The surface that this binder covers is an edge of exposed strands, mostly greasy, with a few acidic, basic and hydroxyl-bearing side chains among the hydrophobic ones. It belongs to a GGDEF domain protein from Candidatus Symbiobacter mobilis, possibly only one domain of it; such domains are best known for making the bacterial messenger cyclic di-GMP. The binder is a nanobody, numbered sequentially along the chain shown rather than by an antibody scheme. Nothing here is measured: the structures are modelled, and each verdict on binding is a computed judgement, drawn from how a structure prediction model rates the interface.

The target sequence: MYGALMLLDLDHFKPLNDQYGHAVGDLLLIEVADRLRASVREVDTVARLGGDEFVVTLASLHEDAATSVGQARTIADKILDALSRPYMLTPDMRAPQCIQHHCSASIGVAVFSVAPTACV

The starting nanobody: QVQLVESGGGLVQAGGSLRLSCAASGITSLILFMAWYRQDPGKQRALVARIIIGDSIKYDDSVKGRFTISRDNAKNTVHLQMNSLKPEDTAVYYCNAFVRENLRQYWGQGTQVTVSS

Here is the predicted structure of the unmutated complex.
Amino acid sequence: MYGALMLLDLDHFKPLNDQYGHAVGDLLLIEVADRLRASVREVDTVARLGGDEFVVTLASLHEDAATSVGQARTIADKILDALSRPYMLTPDMRAPQCIQHHCSASIGVAVFSVAPTACV
Amino acid sequence: QVQLVESGGGLVQAGGSLRLSCAASGITSLILFMAWYRQDPGKQRALVARIIIGDSIKYDDSVKGRFTISRDNAKNTVHLQMNSLKPEDTAVYYCNAFVRENLRQYWGQGTQVTVSS
Repeated sequence: MYGALMLLDLDHFKPLNDQYGHAVGDLLLIEVADRLRASVREVDTVARLGGDEFVVTLASLHEDAATSVGQARTIADKILDALSRPYMLTPDMRAPQCIQHHCSASIGVAVFSVAPTACV
Repeated sequence: QVQLVESGGGLVQAGGSLRLSCAASGITSLILFMAWYRQDPGKQRALVARIIIGDSIKYDDSVKGRFTISRDNAKNTVHLQMNSLKPEDTAVYYCNAFVRENLRQYWGQGTQVTVSS
């Protein structure tokens, strides 16, 4: 049985913080986390390592390594597509200017063997 | 118990080199990645370099071309070769490992790197 580790770094996150401040950066990070969770199953894990980095772990892909690599790639492509859609960030409701931001991510993927677990 | 022990820090003149090492002991599960972070006084830890299983590597832009991360599979050890050191590289450097079993990060105690002008 195989699982996968995905490590994600957001492109252009530092320039967003530099231009609009950390409050806007935090809004982006929240939306990214939401899109990541929507792109994976409930049994999968999304966590932030810090800064603009996220980890996604995929539980129990397949017993065949090659099939598991294909499944991980499909999910990685789904994630990249979801993160590429525009972000509409509104930091101040009193006098809002909606900030439209476009973001891509760099994803590193590693497939690893998972020892069988007897779950009831 | 997983423990990370750093070594190789110290004082060096600008333009010099240091090699940091981190040995992981107590490994009972797969290490998914190992990394080096740095911490400046009053700031949060920042990634310097990471190597994941399958040997993909990420560097912070400020160290690309000067630092090289490598892994010694036989000893569960990660190294950071630090060349062309600058005074702004002065920081405490921490070894970090991410372990599959509980999706937990483990941290070393840190090693001081000081680069004098």

In the starting model, the target's Leu5, Leu7, Leu49, Val55, Ala110 and Phe112 form the greasy ground, with Asp9 and Glu53 as charged points. From CDR1 of the binder, Leu30 and Leu32 meet Phe112, Leu32 also touches Leu5, and Phe33 lies against Leu7 and Leu49. From CDR2, Ile52 covers Leu7, Ile53 covers Ala110 and Phe112, Arg50 forms a salt bridge with Glu53, and Lys58 forms one with Asp9. From CDR3, Phe98 rests on Val55, Leu103 on Thr45 and Thr57, and Gln105 on Leu49, while Arg100 lies on Phe112 and hydrogen-bonds to the backbone of Ser113.

The first mutant carries L32V, in CDR1. The predicted effect is negative, and the starting design stays the best design so far. Leu32 fills space against the target's Leu5 and Phe112. The model gives no trustworthy placement for Val32, but valine is smaller, so it probably covers less of this greasy pair.

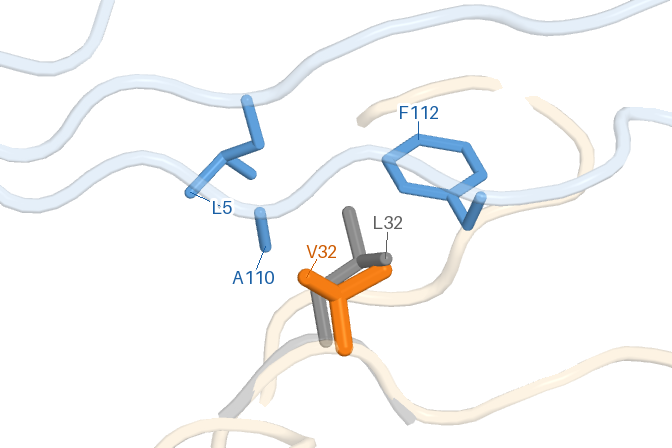
L32V in close-up, with the old side chain gray, the new one orange and the target's Leu5, Ala110 and Phe112 blue. The close-ups each come from a single predicted structure, whose polar contacts are dashed; some don't hold up in repeat predictions, and the text doesn't count them.

Next door in CDR1, F33Y adds a hydroxyl to the ring that lies on the target's Leu7 and Leu49. The mutation is predicted to be harmful and is not kept. The new pose is too uncertain to compare contacts; a likely reason is that the added polar group is poorly matched to leucines.

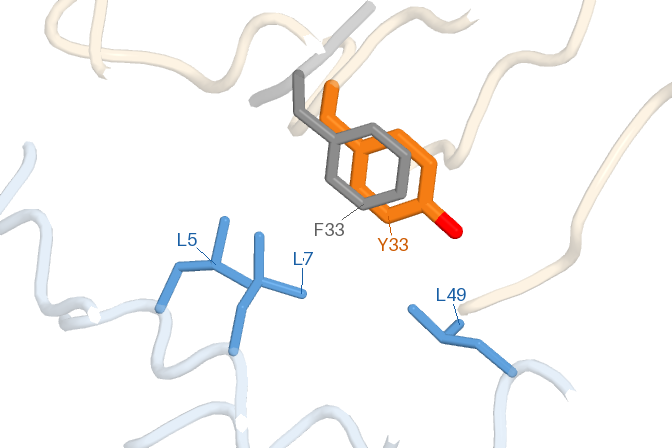
F33Y in close-up, with the target's Leu5, Leu7 and Leu49.

L32P returns to the CDR1 leucine, this time with proline. The predicted effect is again negative, and the mutation is dropped. No reliable pose shows where Pro32 goes, but like valine it is smaller than leucine and offers less to the target's Leu5 and Phe112.

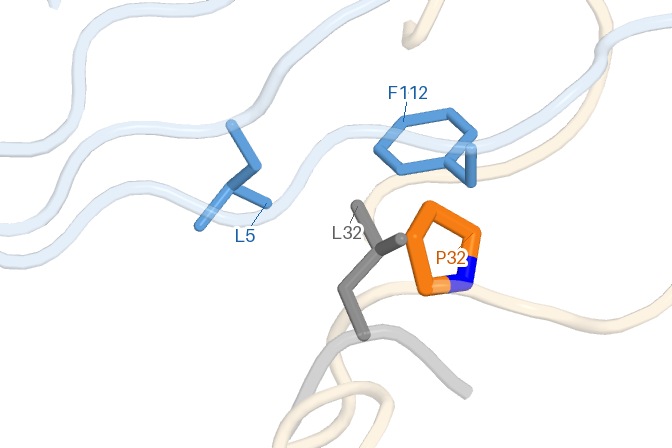
L32P in close-up, with the target's Leu5 and Phe112.

K58S, in CDR2, replaces a long, positively charged side chain with a short, neutral one. It is predicted to be harmful, so Lys58 stays. Lysine pairs with the target's Asp9, whereas serine has no charge to offer that acid. This probably explains the result, although the mutant's own pose is unclear.

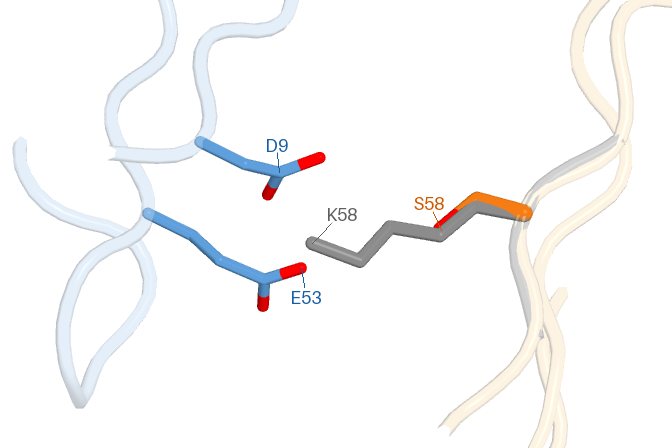
K58S laid onto the earlier design's pose, with the target's Asp9 and Glu53.

In G54D, a CDR2 glycine with no steady target contact becomes aspartate. The predicted effect is strongly positive, and the mutant becomes the best design so far. Asp54 now lies against the target's Ala110, and the binder's Arg100 gains a hydrogen bond to the backbone of Ala59. The gain may come from having a side chain where glycine has none.

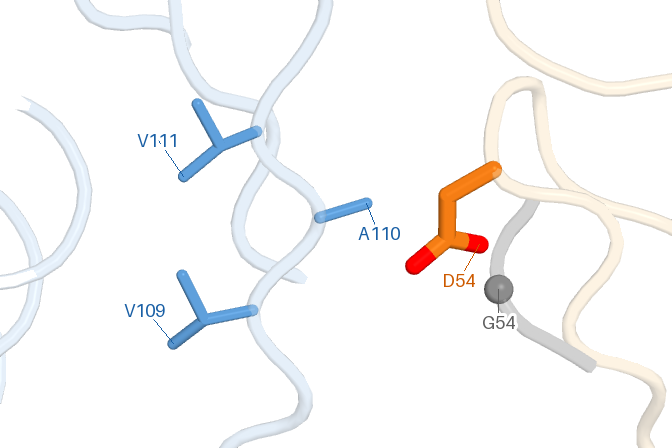
G54D in close-up, with the target's Val109, Ala110 and Val111.

L103Q, in CDR3, exchanges a greasy side chain for a polar one of similar length. It is predicted to be helpful and is carried forward with G54D. Leu103 touches the target's Thr45 and Thr57; Gln103 keeps only Thr45 but adds a hydrogen bond to it. A polar side chain plausibly suits a threonine better than leucine does.

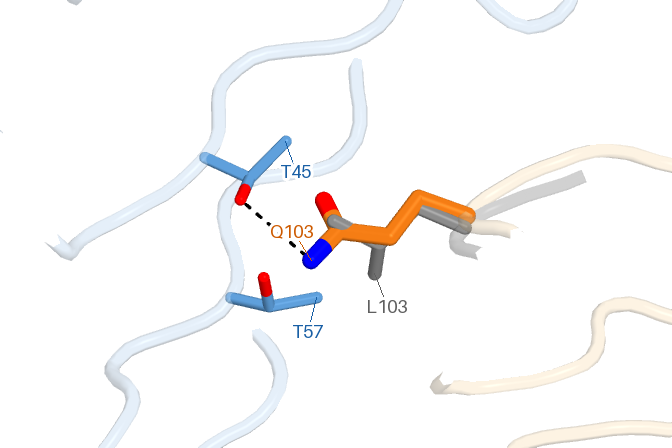
L103Q in close-up, with the target's Thr45 and Thr57.

R50Y removes the CDR2 arginine that forms a salt bridge with the target's Glu53. The predicted effect is strongly negative, and Arg50 remains. Tyr50 has no dependable pose, but it is neutral, so the loss of charge pairing is the likeliest cause.

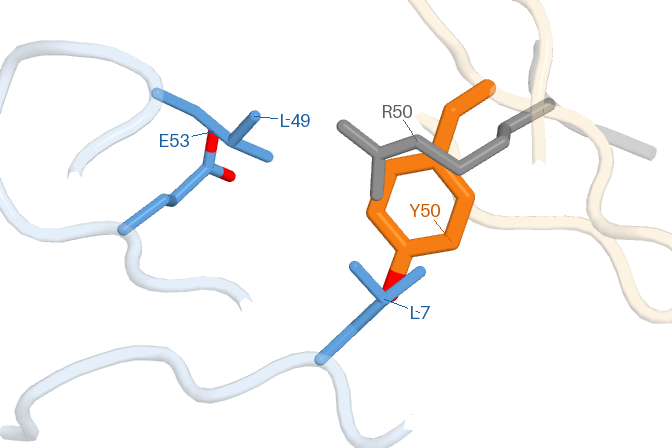
R50Y in close-up, with the target's Leu7, Leu49 and Glu53.

The next mutant combines three CDR3 mutations, F98A + Q103L + Q105G. Together they are predicted to be harmful, and none is kept. Leu103 spreads over the target's Thr45, Ala47, Val55 and Thr57, yet Ala98 and Gly105 lose their steady contacts, including those with Leu49. Elsewhere, the binder's Arg104 gains a hydrogen bond to the backbone of Arg48, while Arg100 loses its contacts with Ala59, Phe112 and Val114. Shrinking two side chains probably costs more than leucine returns, but the three effects cannot be separated.

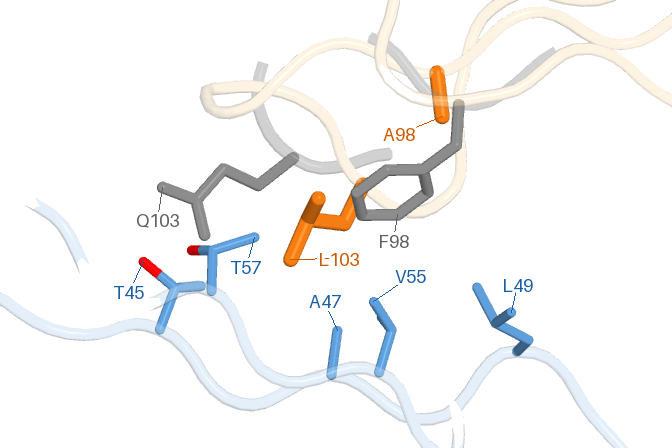
F98A and Q103L in close-up, with the target's Thr45, Ala47, Leu49, Val55 and Thr57.

I53T, in CDR2, makes a greasy residue smaller and partly polar. The predicted effect is negative, and Ile53 stays. In the best design so far, isoleucine sits on the target's Phe112; threonine only grazes that ring, as might be expected of a smaller, more polar side chain.

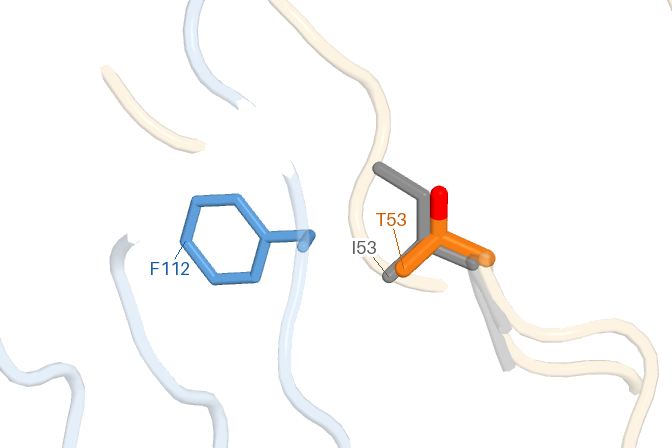
I53T in close-up, with the target's Phe112.

D54G + R100G + Q103L restores the starting residues at 54 and 103 and also strips Arg100 to glycine. The combination is predicted to be very harmful and is rejected. It puts at risk Asp54's contact with the target's Ala110, Gln103's bond to Thr45, and Arg100's contacts with Ala59, Phe112 and Val114. Without a reliable pose, the damage cannot be assigned to any one mutation.

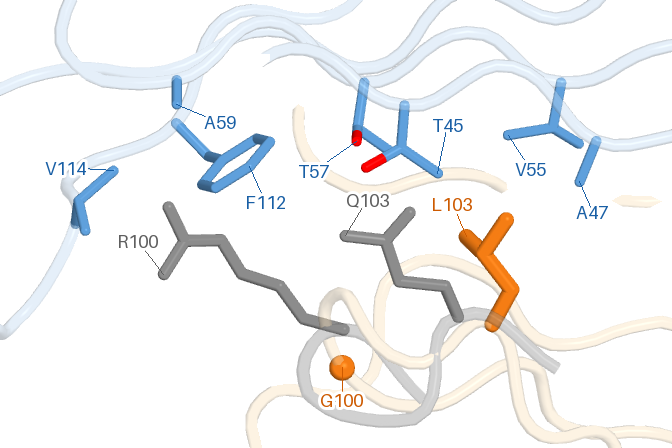
R100G and Q103L in close-up, with the target's Thr45, Ala47, Val55, Thr57, Ala59, Phe112 and Val114.

L30G + F33R + I53N alters three greasy residues in CDR1 and CDR2 at once. The predicted effect is strongly negative, and all three are discarded. The originals cover the target's Phe112, Leu7 and Leu49. Glycine has no side chain to do so, and arginine and asparagine are polar, which probably suits this ground badly. The pose is unclear and the shares are unknown.

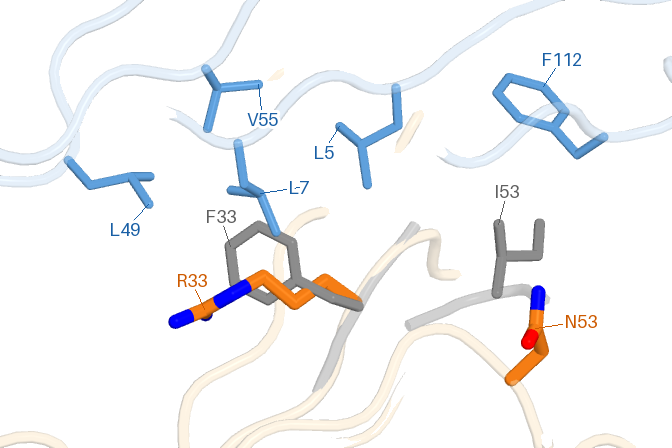
F33R and I53N laid onto the earlier design's pose, with the target's Leu5, Leu7, Leu49, Val55 and Phe112.

D54E + R100G + Q103H keeps an acid at 54, empties 100 and places an aromatic, polar residue at 103. This mutant is predicted to be far worse than the best design so far, which stands. His103 touches the target's Thr45 and hydrogen-bonds to Thr57, and the binder's Arg50 and Ile52 gain greasy contacts with Leu7, Leu5 and Ala110. Glu54 and Gly100, however, hold nothing steadily. Losing Arg100's side chain may weigh heavily, but this mutant does not isolate it.

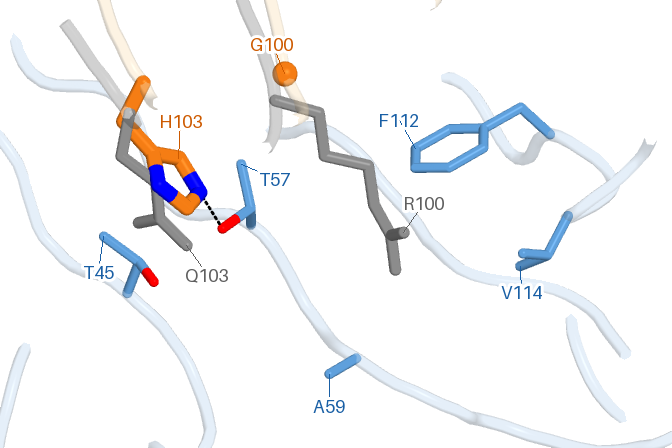
R100G and Q103H in close-up, with the target's Thr45, Thr57, Ala59, Phe112 and Val114.

I52Y + R100K + Q103K enlarges a CDR2 residue and puts two lysines in CDR3. The predicted effect is strongly negative, and nothing is carried forward. Ile52 normally rests on the target's Leu7, Arg100 on Phe112 and Val114, and Gln103 on Thr45. The mutant's pose is not dependable, so the contacts leave the cause open.

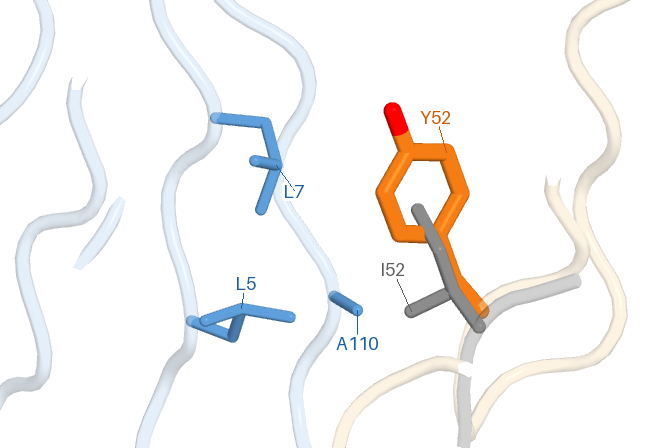
I52Y in close-up, with the target's Leu5, Leu7 and Ala110.

F33V trims the CDR1 aromatic to a small greasy residue. It is predicted to be harmful, and Phe33 is retained. Val33 trades the target's Leu7 and Leu49 for Leu5. The binder's Arg50, Ile52 and Phe98 gain contacts with Leu7, Leu5 and Ala47 respectively, but these evidently do not compensate. Valine is probably too small to replace the ring.

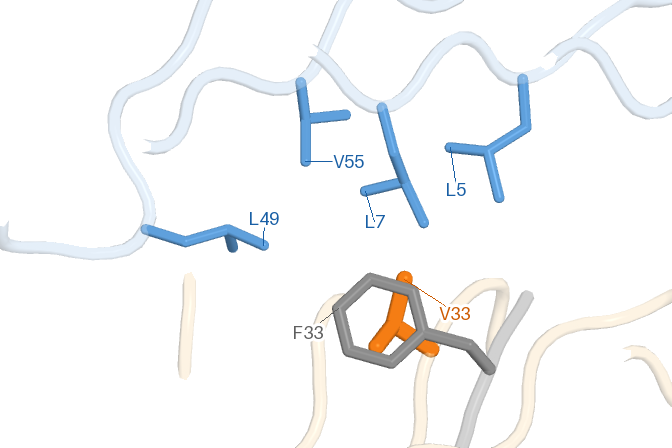
F33V in close-up, with the target's Leu5, Leu7, Leu49 and Val55.

F98V makes a similar cut in CDR3. Here the predicted effect is strongly negative, and Phe98 stays. Phenylalanine covers the target's Leu49 and Val55; valine holds neither steadily. Asp54's contact with Ala110 and Gln105's bond to the backbone of Leu49 vanish too, despite new contacts from Phe33, Arg50 and Gln103. The smaller side chain likely leaves the greasy patch underfilled.

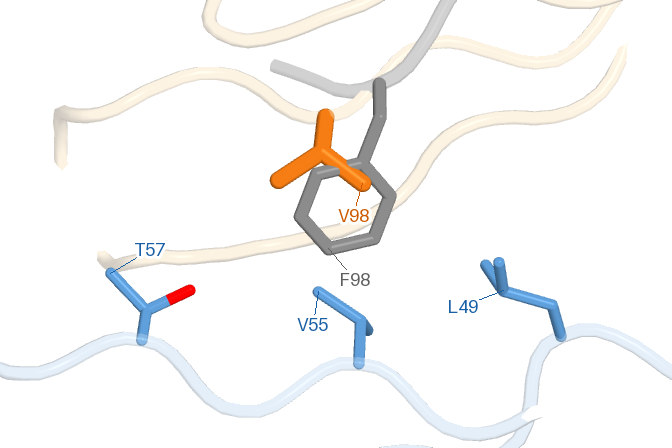
F98V in close-up, with the target's Leu49, Val55 and Thr57.

R100Y + N102D + Q103G changes three CDR3 positions together. The combination is predicted to be helpful and becomes the best design so far, with all three mutations carried forward. Tyr100 keeps the target's Phe112 and Val114 and adds Thr57, though Arg100's bond to the Ala59 backbone goes. Residue 102 has no steady contact before or after, and Gly103 only brushes Thr45 and Ala47. The binder's Phe33 also reaches Val55, and Phe98 reaches Ala47. An aromatic ring at 100 plausibly suits this greasy area, but the credit cannot be divided.

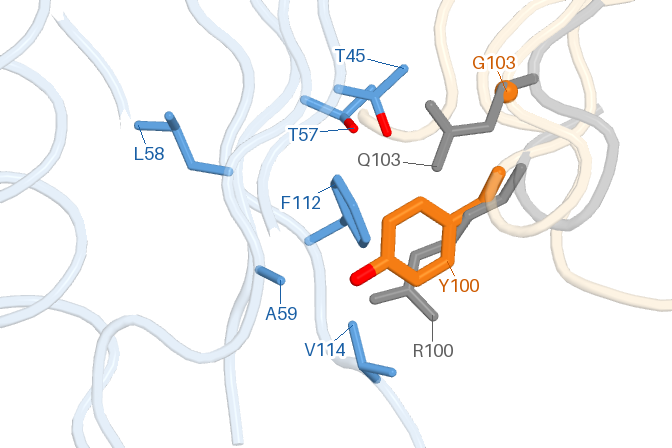
R100Y and Q103G in close-up, with the target's Thr45, Thr57, Leu58, Ala59, Phe112 and Val114.

F33H keeps a ring in CDR1 but makes it smaller and more polar. The predicted effect is negative, and the mutation is not kept. Phe33 lies firmly on the target's Leu7, Leu49 and Val55, whereas His33 makes only marginal contact with them and Leu5. Arg50 gains Leu7, but a polar ring is probably a poor match for this greasy pocket.

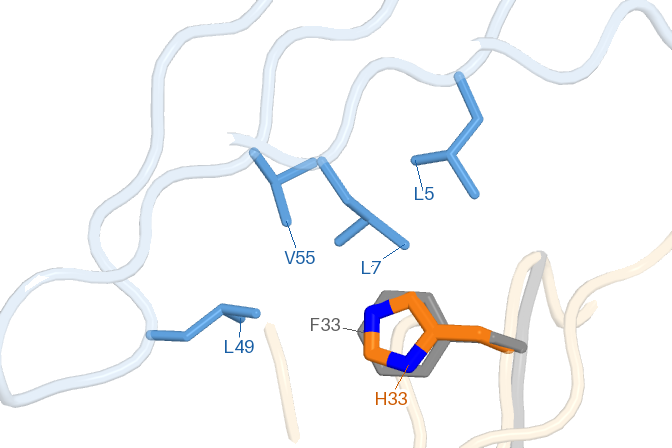
F33H in close-up, with the target's Leu5, Leu7, Leu49 and Val55.

I52V shortens a greasy CDR2 side chain slightly. It is predicted to be harmless, with essentially no change, and the best design so far keeps Ile52. Val52 touches the target's Leu5, Leu7 and Ala110 only lightly, while Arg50 gains Leu7. The two residues are close in size and equally nonpolar, which may be why little changes.

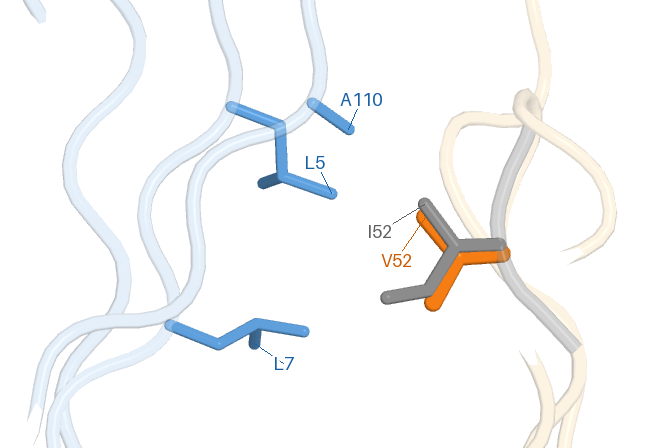
I52V in close-up, with the target's Leu5, Leu7 and Ala110.

I52D puts a negative charge at the same position. It is predicted to be harmful, and Ile52 stays. Asp52 shifts from the target's Leu7 to Leu5; Arg50 gains Leu7 and Phe98 gains Thr57, but Phe98 loses Leu49 and Tyr100 loses Thr57. A charged group is probably ill suited to these leucines.

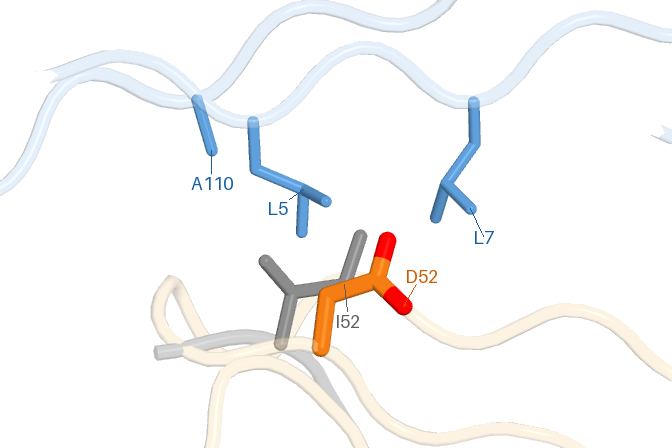
I52D in close-up, with the target's Leu5, Leu7 and Ala110.

The overall best is therefore the mutant that joins G54D with R100Y, N102D and L103G, and it is predicted to be far better than the starting design.

The final nanobody: QVQLVESGGGLVQAGGSLRLSCAASGITSLILFMAWYRQDPGKQRALVARIIIDDSIKYDDSVKGRFTISRDNAKNTVHLQMNSLKPEDTAVYYCNAFVYEDGRQYWGQGTQVTVSS

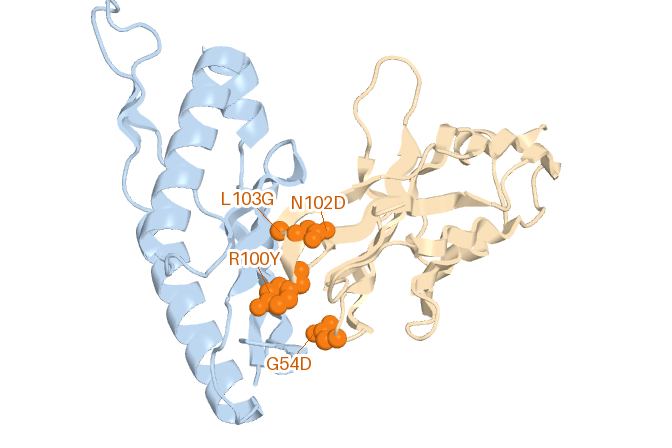
The whole final complex, with the target pale blue, the binder pale orange and the side chains that differ from the start shown as orange spheres.

What this target wants, as far as the predictions go, is a greasy core held between charged pairs. They favor phenylalanine at binder positions 33 and 98, over Leu7, Leu49 and Val55: smaller or more polar substitutes at 33 fare worse, as does valine at 98. Leucine at 32 and isoleucine at 53 suit the ground around Phe112, and position 52 accepts isoleucine or valine but not aspartate. Arg50 and Lys58 are best kept opposite the target's acids, Glu53 and Asp9. Aspartate at 54 is clearly favored over glycine; glutamate there was tried only alongside other changes, so its own effect is unknown.

CDR3 calls for more caution. Tyrosine at 100 does well beside Phe112 and Val114, but only as part of a combination, and glycine or lysine there appears only in combinations that do badly. Position 103 does not need a greasy side chain: glutamine beats leucine, and glycine is accepted in the final combination. The broad advice is to avoid trimming the large greasy residues, placing polar or charged groups against the leucines, or giving up either salt bridge.